Biochemist: The target is a tetratricopeptide repeat protein from Streptococcus iniae: MTDKIDAAWNLFFQGKNDEAEALIADSFQFEKCQDFSFLNLMTYLYLGREDFDSALQVMKRYLELAAQQSDLEQQHIGLHQTAMVYRDMGEFAKALGFIQKEKEIIESYFSDDALKKSVNNYEQGYLRLKLGDSESAFPFMVQSLEQALKTEDLIAQACSYRGLGELYLAQKNKGQAKNHFLKALSLFEASGDSLGENDIHGFLKQC

The starting nanobody, numbered sequentially along its chain, is: QVQLQESGGGLVQPGGSLRLSCAASGTRSLSNKVGWYRQAPGKERELVASILGIFFRYYAESVEGRFTISRDNVKNTLYLQMNSLKPEDTAMYYCRDFDTGSWGQGTQVTVSS

Backbone model:
Amino acid sequence: MTDKIDAAWNLFFQGKNDEAEALIADSFQFEKCQDFSFLNLMTYLYLGREDFDSALQVMKRYLELAAQQSDLEQQHIGLHQTAMVYRDMGEFAKALGFIQKEKEIIESYFSDDALKKSVNNYEQGYLRLKLGDSESAFPFMVQSLEQALKTEDLIAQACSYRGLGELYLAQKNKGQAKNHFLKALSLFEASGDSLGENDIHGFLKQC
Amino acid sequence: QVQLQESGGGLVQPGGSLRLSCAASGTRSLSNKVGWYRQAPGKERELVASILGIFFRYYAESVEGRFTISRDNVKNTLYLQMNSLKPEDTAMYYCRDFDTGSWGQGTQVTVSS
């Protein structure tokens, strides 16, 4: 069992999702699964197929397991990942609800973790922007950047700058949007994130 | 293309610790999908630990609780902190960037009685 899980993760990291699924598909029942690593793998594999209903069922088990173990680290991760499934579905209001629940755990039990705070605030800003409320999104995206700048995580910094650029663009402030997009681009280039670089090039055309 | 260079291997007694480094160079930095493999004599390479994005860390069961993967994006370096080393951890250790498919040349870790 564990050897299959480790082998399936190796296949997943190589982008061989069909092979990873085949290796584990007939050997588990995730309603009683006690292994967060396996539940995570299944979630990523279902998301890759856009099988959101199955991903949500796996995340329900993930959250049940985290609660059963009183594992606060896994509880906030499970809430975050569930929000990301809803975000991928375009269910932005539901995603925001889960991100707000995650915030409660982070502020109560991980208040000194700048990276956790940055990522949570980024998603709160991004989701509010997707819901059409760029003004309410700004404080969250500013906080995301402030927290990211306390870290050495260039991708988190780049994402926060990109988020601010998108917010300024939504408010038709092309000058500030361009400034923030150029900072994000520099950070995505420095971190080797080619998908982030491509996003920024697309946004810069709107400036 | 990214070029990867491992270092920090060596000879250590059981129960000891080592910290491996993987410096990335060339025209690109390490991606958000990176990891460590190892290959013991006569065995296949196996994935030991990996990073996916900001939060997620994977560890093989054989090293869970003993090894810690981390990275320093400013130095463009991936790390593997190996504690409570056992003879079965003896292997050549390689870092890999999964997005580019790049491998390092490896660094030998020997845990001898």

Structural biologist: All structures and effects here come from computation, not from experiment.

Biochemist: The first variant changes the nanobody's Arg28 to Tyr, Leu52 to Arg, Tyr59 to Leu and Arg96 to Asn. What happens?

Structural biologist: Computed binding goes down sharply, and no reliable complex is predicted. Three of these positions only graze the target, but Leu52, in CDR2, lies against its Phe12, Phe13 and Tyr44. A charge may suit that aromatic patch poorly, though the four changes cannot be separated.

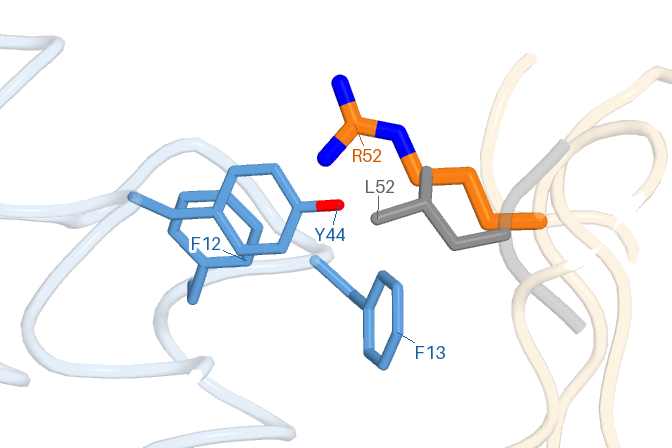
Leu52 to Arg beside target Phe12, Phe13 and Tyr44, with the old side chain gray, the new one orange and target residues blue. These views use one predicted model apiece and draw its polar contacts as dashes; some don't hold up in repeat predictions, and the text doesn't count them.

Biochemist: What about Ser50 to Ile alone?

Structural biologist: It is expected to reduce affinity greatly. Ser50, in CDR2, sits against the target's Phe13, and with isoleucine the nanobody has no dependable placement. There is probably too little room for a branched side chain.

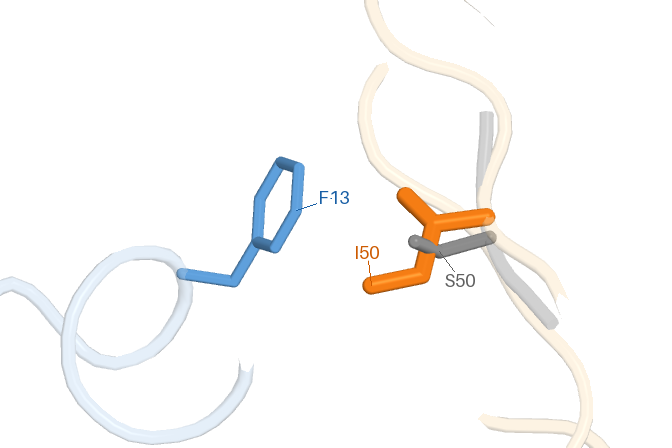
Ser50 to Ile beside target Phe13.

Biochemist: And Asn32 to Asp, Leu52 to Tyr and Phe98 to Trp?

Structural biologist: The modelled interface deteriorates badly, leaving no credible pose. Asn32, in CDR1, only brushes the target's Ile155, whereas Leu52 and CDR3's Phe98 both rest on its Phe13. Enlarging both may crowd that ring.

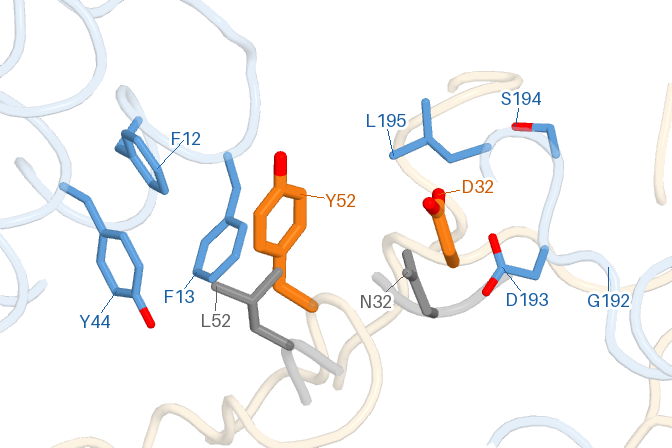
Leu52 to Tyr and Asn32 to Asp, with target Phe12, Phe13, Tyr44 and Gly192 to Leu195.

Biochemist: How does Tyr58 to Glu fare?

Structural biologist: It is computed to be strongly unfavorable, with no convincing complex. Tyr58, in CDR2, hydrogen-bonds to the target's Asp6 and leans on its Trp9 and Phe13. Glutamate removes the ring and brings a negative charge toward an aspartate, both likely costs.

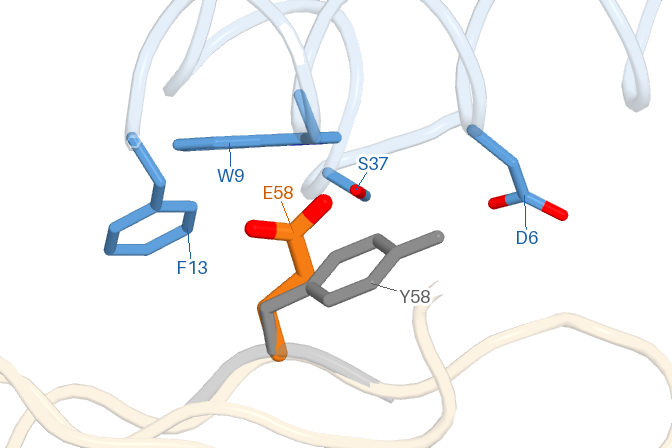
Tyr58 to Glu, overlaid on the earlier pose, with target Asp6, Trp9, Phe13 and Ser37.

Biochemist: Next come Arg28 to Thr, Ser31 to His, Ile54 to Trp and Phe55 to Tyr.

Structural biologist: The modelled interface improves, and this becomes the baseline. In CDR2, Trp54 keeps isoleucine's contacts with the target's Leu115, Val119 and Ala156 and adds Asp153 and Ile155. Tyr55 retains the target's His76 and Val119, trading Lys116 for Ile77 and His80. In CDR1, His31 reaches the target's Ile155 and Asp193, while Thr28 remains marginal. Framework Asn73 also gains a hydrogen bond to the target's Asp153. Fuller coverage of these helices plausibly helps, but the credit belongs to the set.

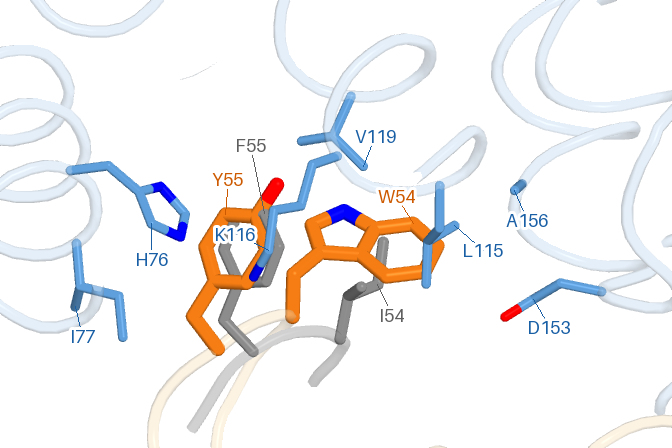
Phe55 to Tyr and Ile54 to Trp, with target His76, Ile77, Leu115, Lys116, Val119, Asp153 and Ala156.

Biochemist: From there, what do His31 to Gln, Leu52 to Trp, Tyr55 to Trp and Phe98 to Tyr do?

Structural biologist: Computed binding falls steeply, and the pose becomes uncertain. Leu52 and Phe98 flank the target's Phe13, and Tyr55 already lies against its His76, Ile77, His80 and Val119. Enlarging all three may overfill the interface, though replacing His31 could also contribute.

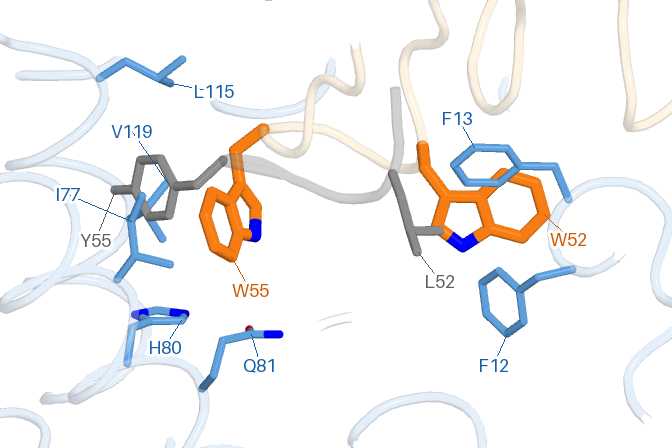
Tyr55 to Trp and Leu52 to Trp, with target Phe12, Phe13, Ile77, His80, Gln81, Leu115 and Val119.

Biochemist: Take Ser29 to Asp, Tyr55 to Asn and Phe56 to Leu.

Structural biologist: Together they are expected to reduce affinity severely, and no trustworthy pose emerges. In the baseline, CDR1's Ser29 hydrogen-bonds to the target backbone at Ser191 and Gly192, and Phe56 covers the target's Trp9, Asn40 and Tyr44. Losing two adjacent CDR2 rings probably removes much packing, and Asp29 might be repelled by the target's Asp193.

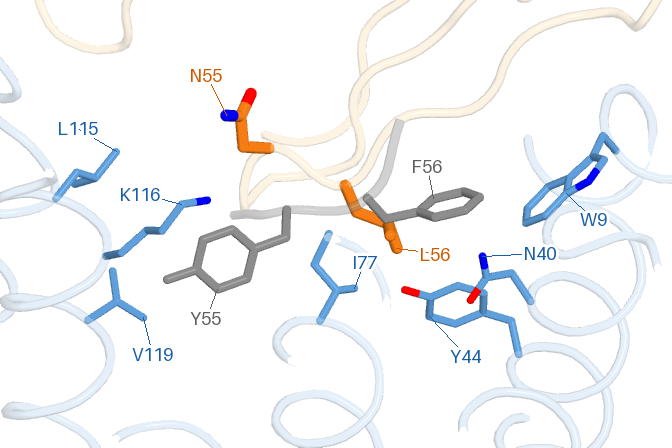
Tyr55 to Asn and Phe56 to Leu, overlaid on the earlier pose, with target Trp9, Asn40, Tyr44, Ile77, Leu115, Lys116 and Val119.

Biochemist: And Ser50 to Arg, Leu52 to Ser and Tyr55 to Val?

Structural biologist: The combination is computed to be highly unfavorable, without a settled complex. Arginine puts bulk against the target's Phe13, where isoleucine was already poorly tolerated. The other two changes shrink side chains that touched the target's Tyr44 and His80, respectively, and may add to the loss.

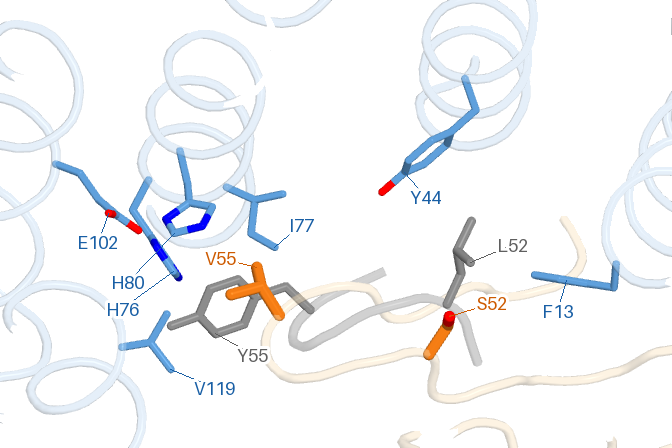
Tyr55 to Val and Leu52 to Ser, with target Phe13, Tyr44, His76, Ile77, His80, Glu102 and Val119.

Biochemist: What about Ser29 to Phe, Tyr55 to His and Tyr58 to Leu?

Structural biologist: The modelled interface deteriorates markedly, with no reliable docking. The side chains of Phe29 and Leu58 cannot make the hydrogen bonds their predecessors made to the target's backbone and Asp6, and His55 offers a smaller, more polar ring. Any of these could matter.

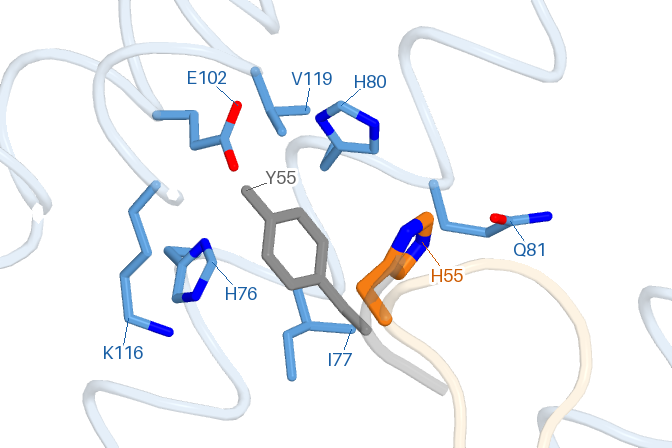
Tyr55 to His, overlaid on the earlier pose, with target His76, Ile77, His80, Gln81, Glu102, Lys116 and Val119.

Biochemist: Now Asn32 to Asp, Ser50 to Gly and Phe98 to Asn.

Structural biologist: Computed binding goes up, and all three enter the baseline. Asp32 has no lasting contact, and Gly50 and Asn98 merely skim the target's Phe13. However, CDR1's Lys33 now lies against the target's Phe12 and hydrogen-bonds to its backbone, while framework Tyr37 shifts from the target's Asn10 to Gln14. Less bulk around Phe13 may let the nanobody settle differently, though no change is isolated.

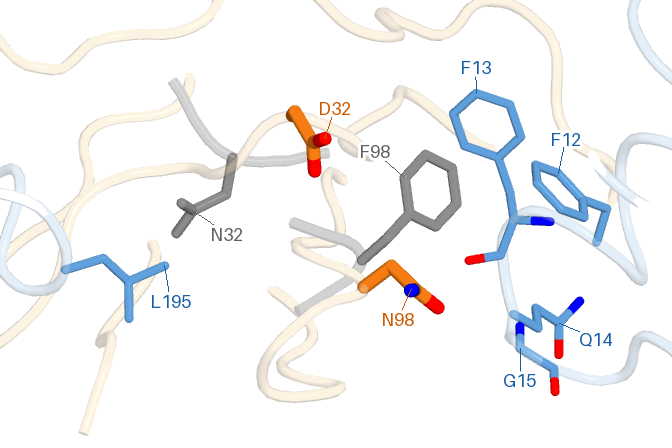
Phe98 to Asn and Asn32 to Asp, with target Phe12, Phe13, Gln14, Gly15 and Leu195.

Biochemist: What does Lys33 to Met do?

Structural biologist: Computed binding is essentially unchanged, so the baseline keeps lysine. Methionine loses the hydrogen bond but still lies along the target's Phe12 and Phe13. That suggests a long aliphatic chain matters more here than the charge.

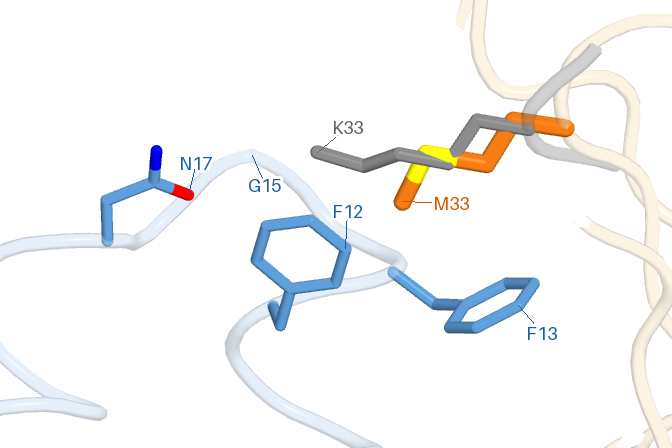
Lys33 to Met, with target Phe12, Phe13, Gly15 and Asn17.

Biochemist: And Leu52 to Glu, Phe56 to Gln, Tyr58 to Asn and Asn98 to Arg?

Structural biologist: They are expected to reduce affinity drastically, and no credible complex remains. Leu52, Phe56 and Tyr58 all touch the target's Trp9, so making them all polar probably strips away its hydrophobic cover. Arg98's part is unclear.

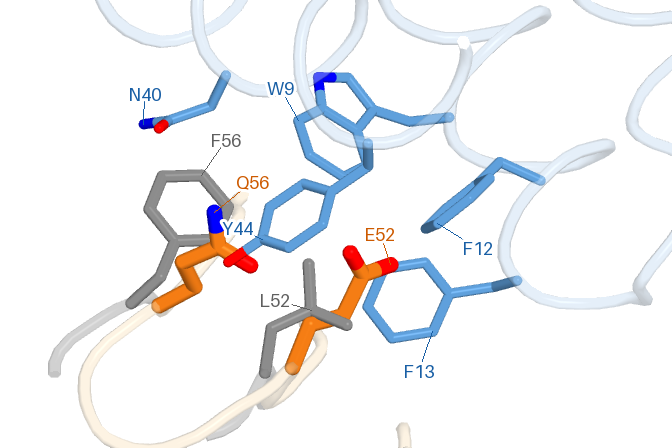
Leu52 to Glu and Phe56 to Gln, overlaid on the earlier pose, with target Trp9, Phe12, Phe13, Asn40 and Tyr44.

Biochemist: Consider Ser29 to Gly, His31 to Ser, Trp54 to Ile and Tyr55 to Trp.

Structural biologist: The modelled interface deteriorates. Ile54 holds only the target's Val119, giving up Leu115, Ile155 and Ala156. Trp55 keeps tyrosine's partners and picks up Leu115, Gly29 makes a backbone hydrogen bond with the target's Gly192, and position 31 has no stable contact either way. The lost packing at 54 seems the likeliest cause.

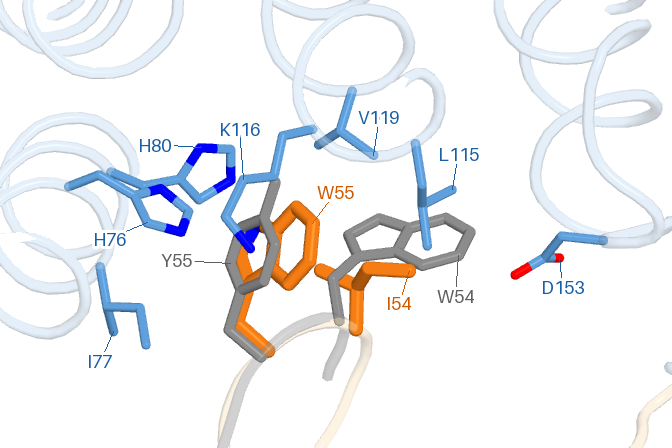
Tyr55 to Trp and Trp54 to Ile, with target His76, Ile77, His80, Leu115, Lys116, Val119 and Asp153.

Biochemist: What about His31 to Met alone?

Structural biologist: It is expected to enhance affinity, and it joins the baseline. His31 has no persistent contact by this stage, whereas methionine reaches the target's Ile155. A flexible, nonpolar chain plausibly suits that isoleucine, enough to outweigh Tyr37 losing touch with the target's Gln14.

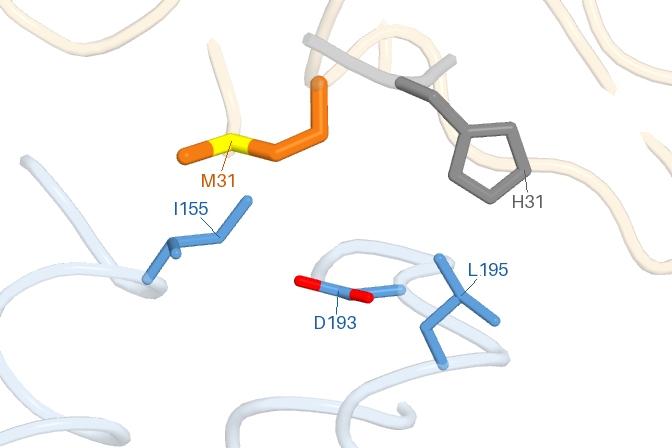
His31 to Met, with target Ile155, Asp193 and Leu195.

Biochemist: Then Thr28 to Gln, Leu52 to Gly and Asn98 to Lys?

Structural biologist: The set is computed to be about neutral, and the baseline stands. Gly52 gives up leucine's contacts with the target's Trp9, Phe12, Phe13 and Tyr44, and position 28 stays peripheral. But Lys98 now lies on Phe12 and Phe13, and the nanobody's Lys33 and Phe56 reach Tyr44 and Phe13, respectively. These neighbors may compensate, so leucine is not indispensable.

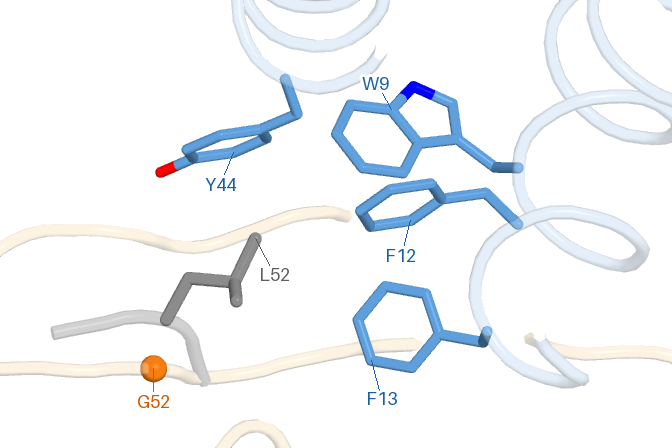
Leu52 to Gly, with target Trp9, Phe12, Phe13 and Tyr44.

Biochemist: How about Thr28 to Arg, Ser29 to Gly, Trp54 to Ile and Asn98 to Phe?

Structural biologist: Computed binding goes down a long way. Ile54 again keeps only the target's Val119, Gly29 leaves its Asp193, and Met31 loses its Ile155. Arg28 gains the target's Ser194 and Phe98 its Phe13 and Gln14, but Lys33 no longer packs against Phe12. Thinner packing around Ile155 and renewed bulk at Phe13 may both hurt.

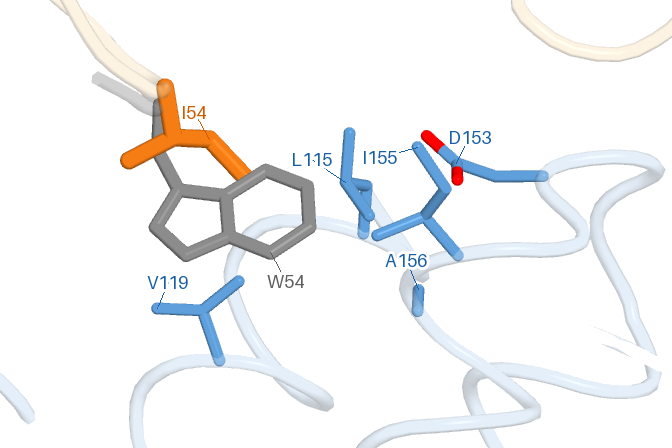
Trp54 to Ile, with target Leu115, Val119, Asp153, Ile155 and Ala156.

Biochemist: And Thr28 to Asn, Ser29 to Thr and Leu52 to Val?

Structural biologist: That is computed to be unfavorable. Val52 keeps the target's Phe13 and Tyr44 but loses Trp9 and Phe12. Asn28 stays marginal, Thr29 gains a backbone hydrogen bond with the target's Gly192, and Met31 slides from the target's Ile155 to Leu195. Since glycine at 52 was tolerated in other company, uncompensated packing loss or the CDR1 shift could be responsible.

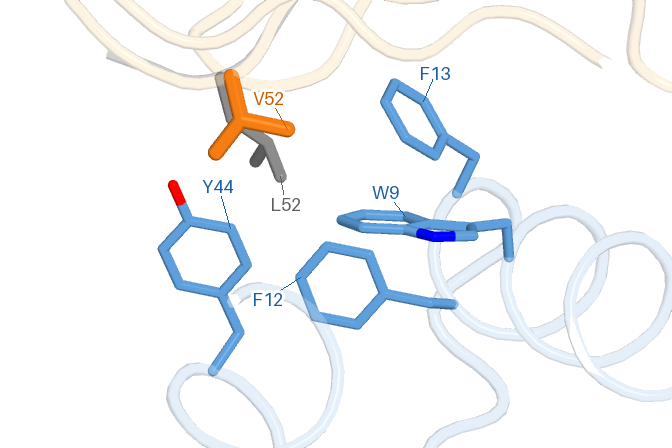
Leu52 to Val, with target Trp9, Phe12, Phe13 and Tyr44.

Biochemist: What of Lys33 to Ser, Tyr58 to Ala and Arg96 to Leu?

Structural biologist: The modelled interface deteriorates greatly. Three hydrogen bonds to the target disappear: Lys33 to the Phe12 backbone, Tyr58 to Asp6, and CDR3's Arg96 to the Phe13 backbone. Ala58 still touches the target's Trp9 and Phe13, but Ser33 and Leu96 hardly reach the surface. Methionine showed the bond at 33 to be dispensable, so lost packing there and the other two changes are likelier causes.

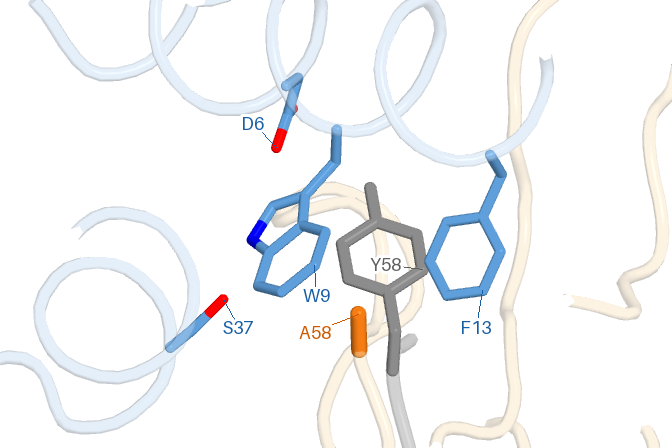
Tyr58 to Ala, with target Asp6, Trp9, Phe13 and Ser37.

Biochemist: Which design comes out best overall?

Structural biologist: The baseline carrying Thr28, Met31, Asp32, Gly50, Trp54, Tyr55 and Asn98. Its interface is confidently predicted, and its computed binding is far above the starting design's. The sequence is: QVQLQESGGGLVQPGGSLRLSCAASGTTSLMDKVGWYRQAPGKERELVAGILGWYFRYYAESVEGRFTISRDNVKNTLYLQMNSLKPEDTAMYYCRDNDTGSWGQGTQVTVSS

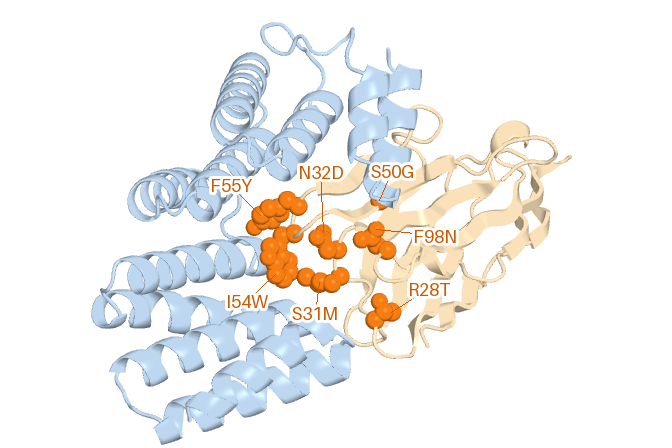
The whole final complex, with the target pale blue, the nanobody pale orange and side chains that differ from the start as orange spheres.

Biochemist: So what does this target want from a binder?

Structural biologist: The predictions favor covering two largely hydrophobic patches. At the target's Trp9, Phe12, Phe13 and Tyr44, they favor the nanobody's Leu47, Leu52 and Phe56, a long chain such as lysine or methionine at 33, and very little bulk at 50. Tyr58 and Arg96 add hydrogen bonds to the target's Asp6 and Phe13 backbone.

At the second patch, they favor Trp54 across the target's Leu115, Val119, Ile155 and Ala156, Tyr55 against its His76, Ile77 and His80, and Met31 on its Ile155, with Asn73 bonding to its Asp153.

They disfavor bulk at nanobody position 50 and an acid at 58, each seen in isolation. Less certainly, because these came in combinations, they disfavor large rings or charges at 52, shrinking Trp54, and giving up the rings at 55, 56 and 58.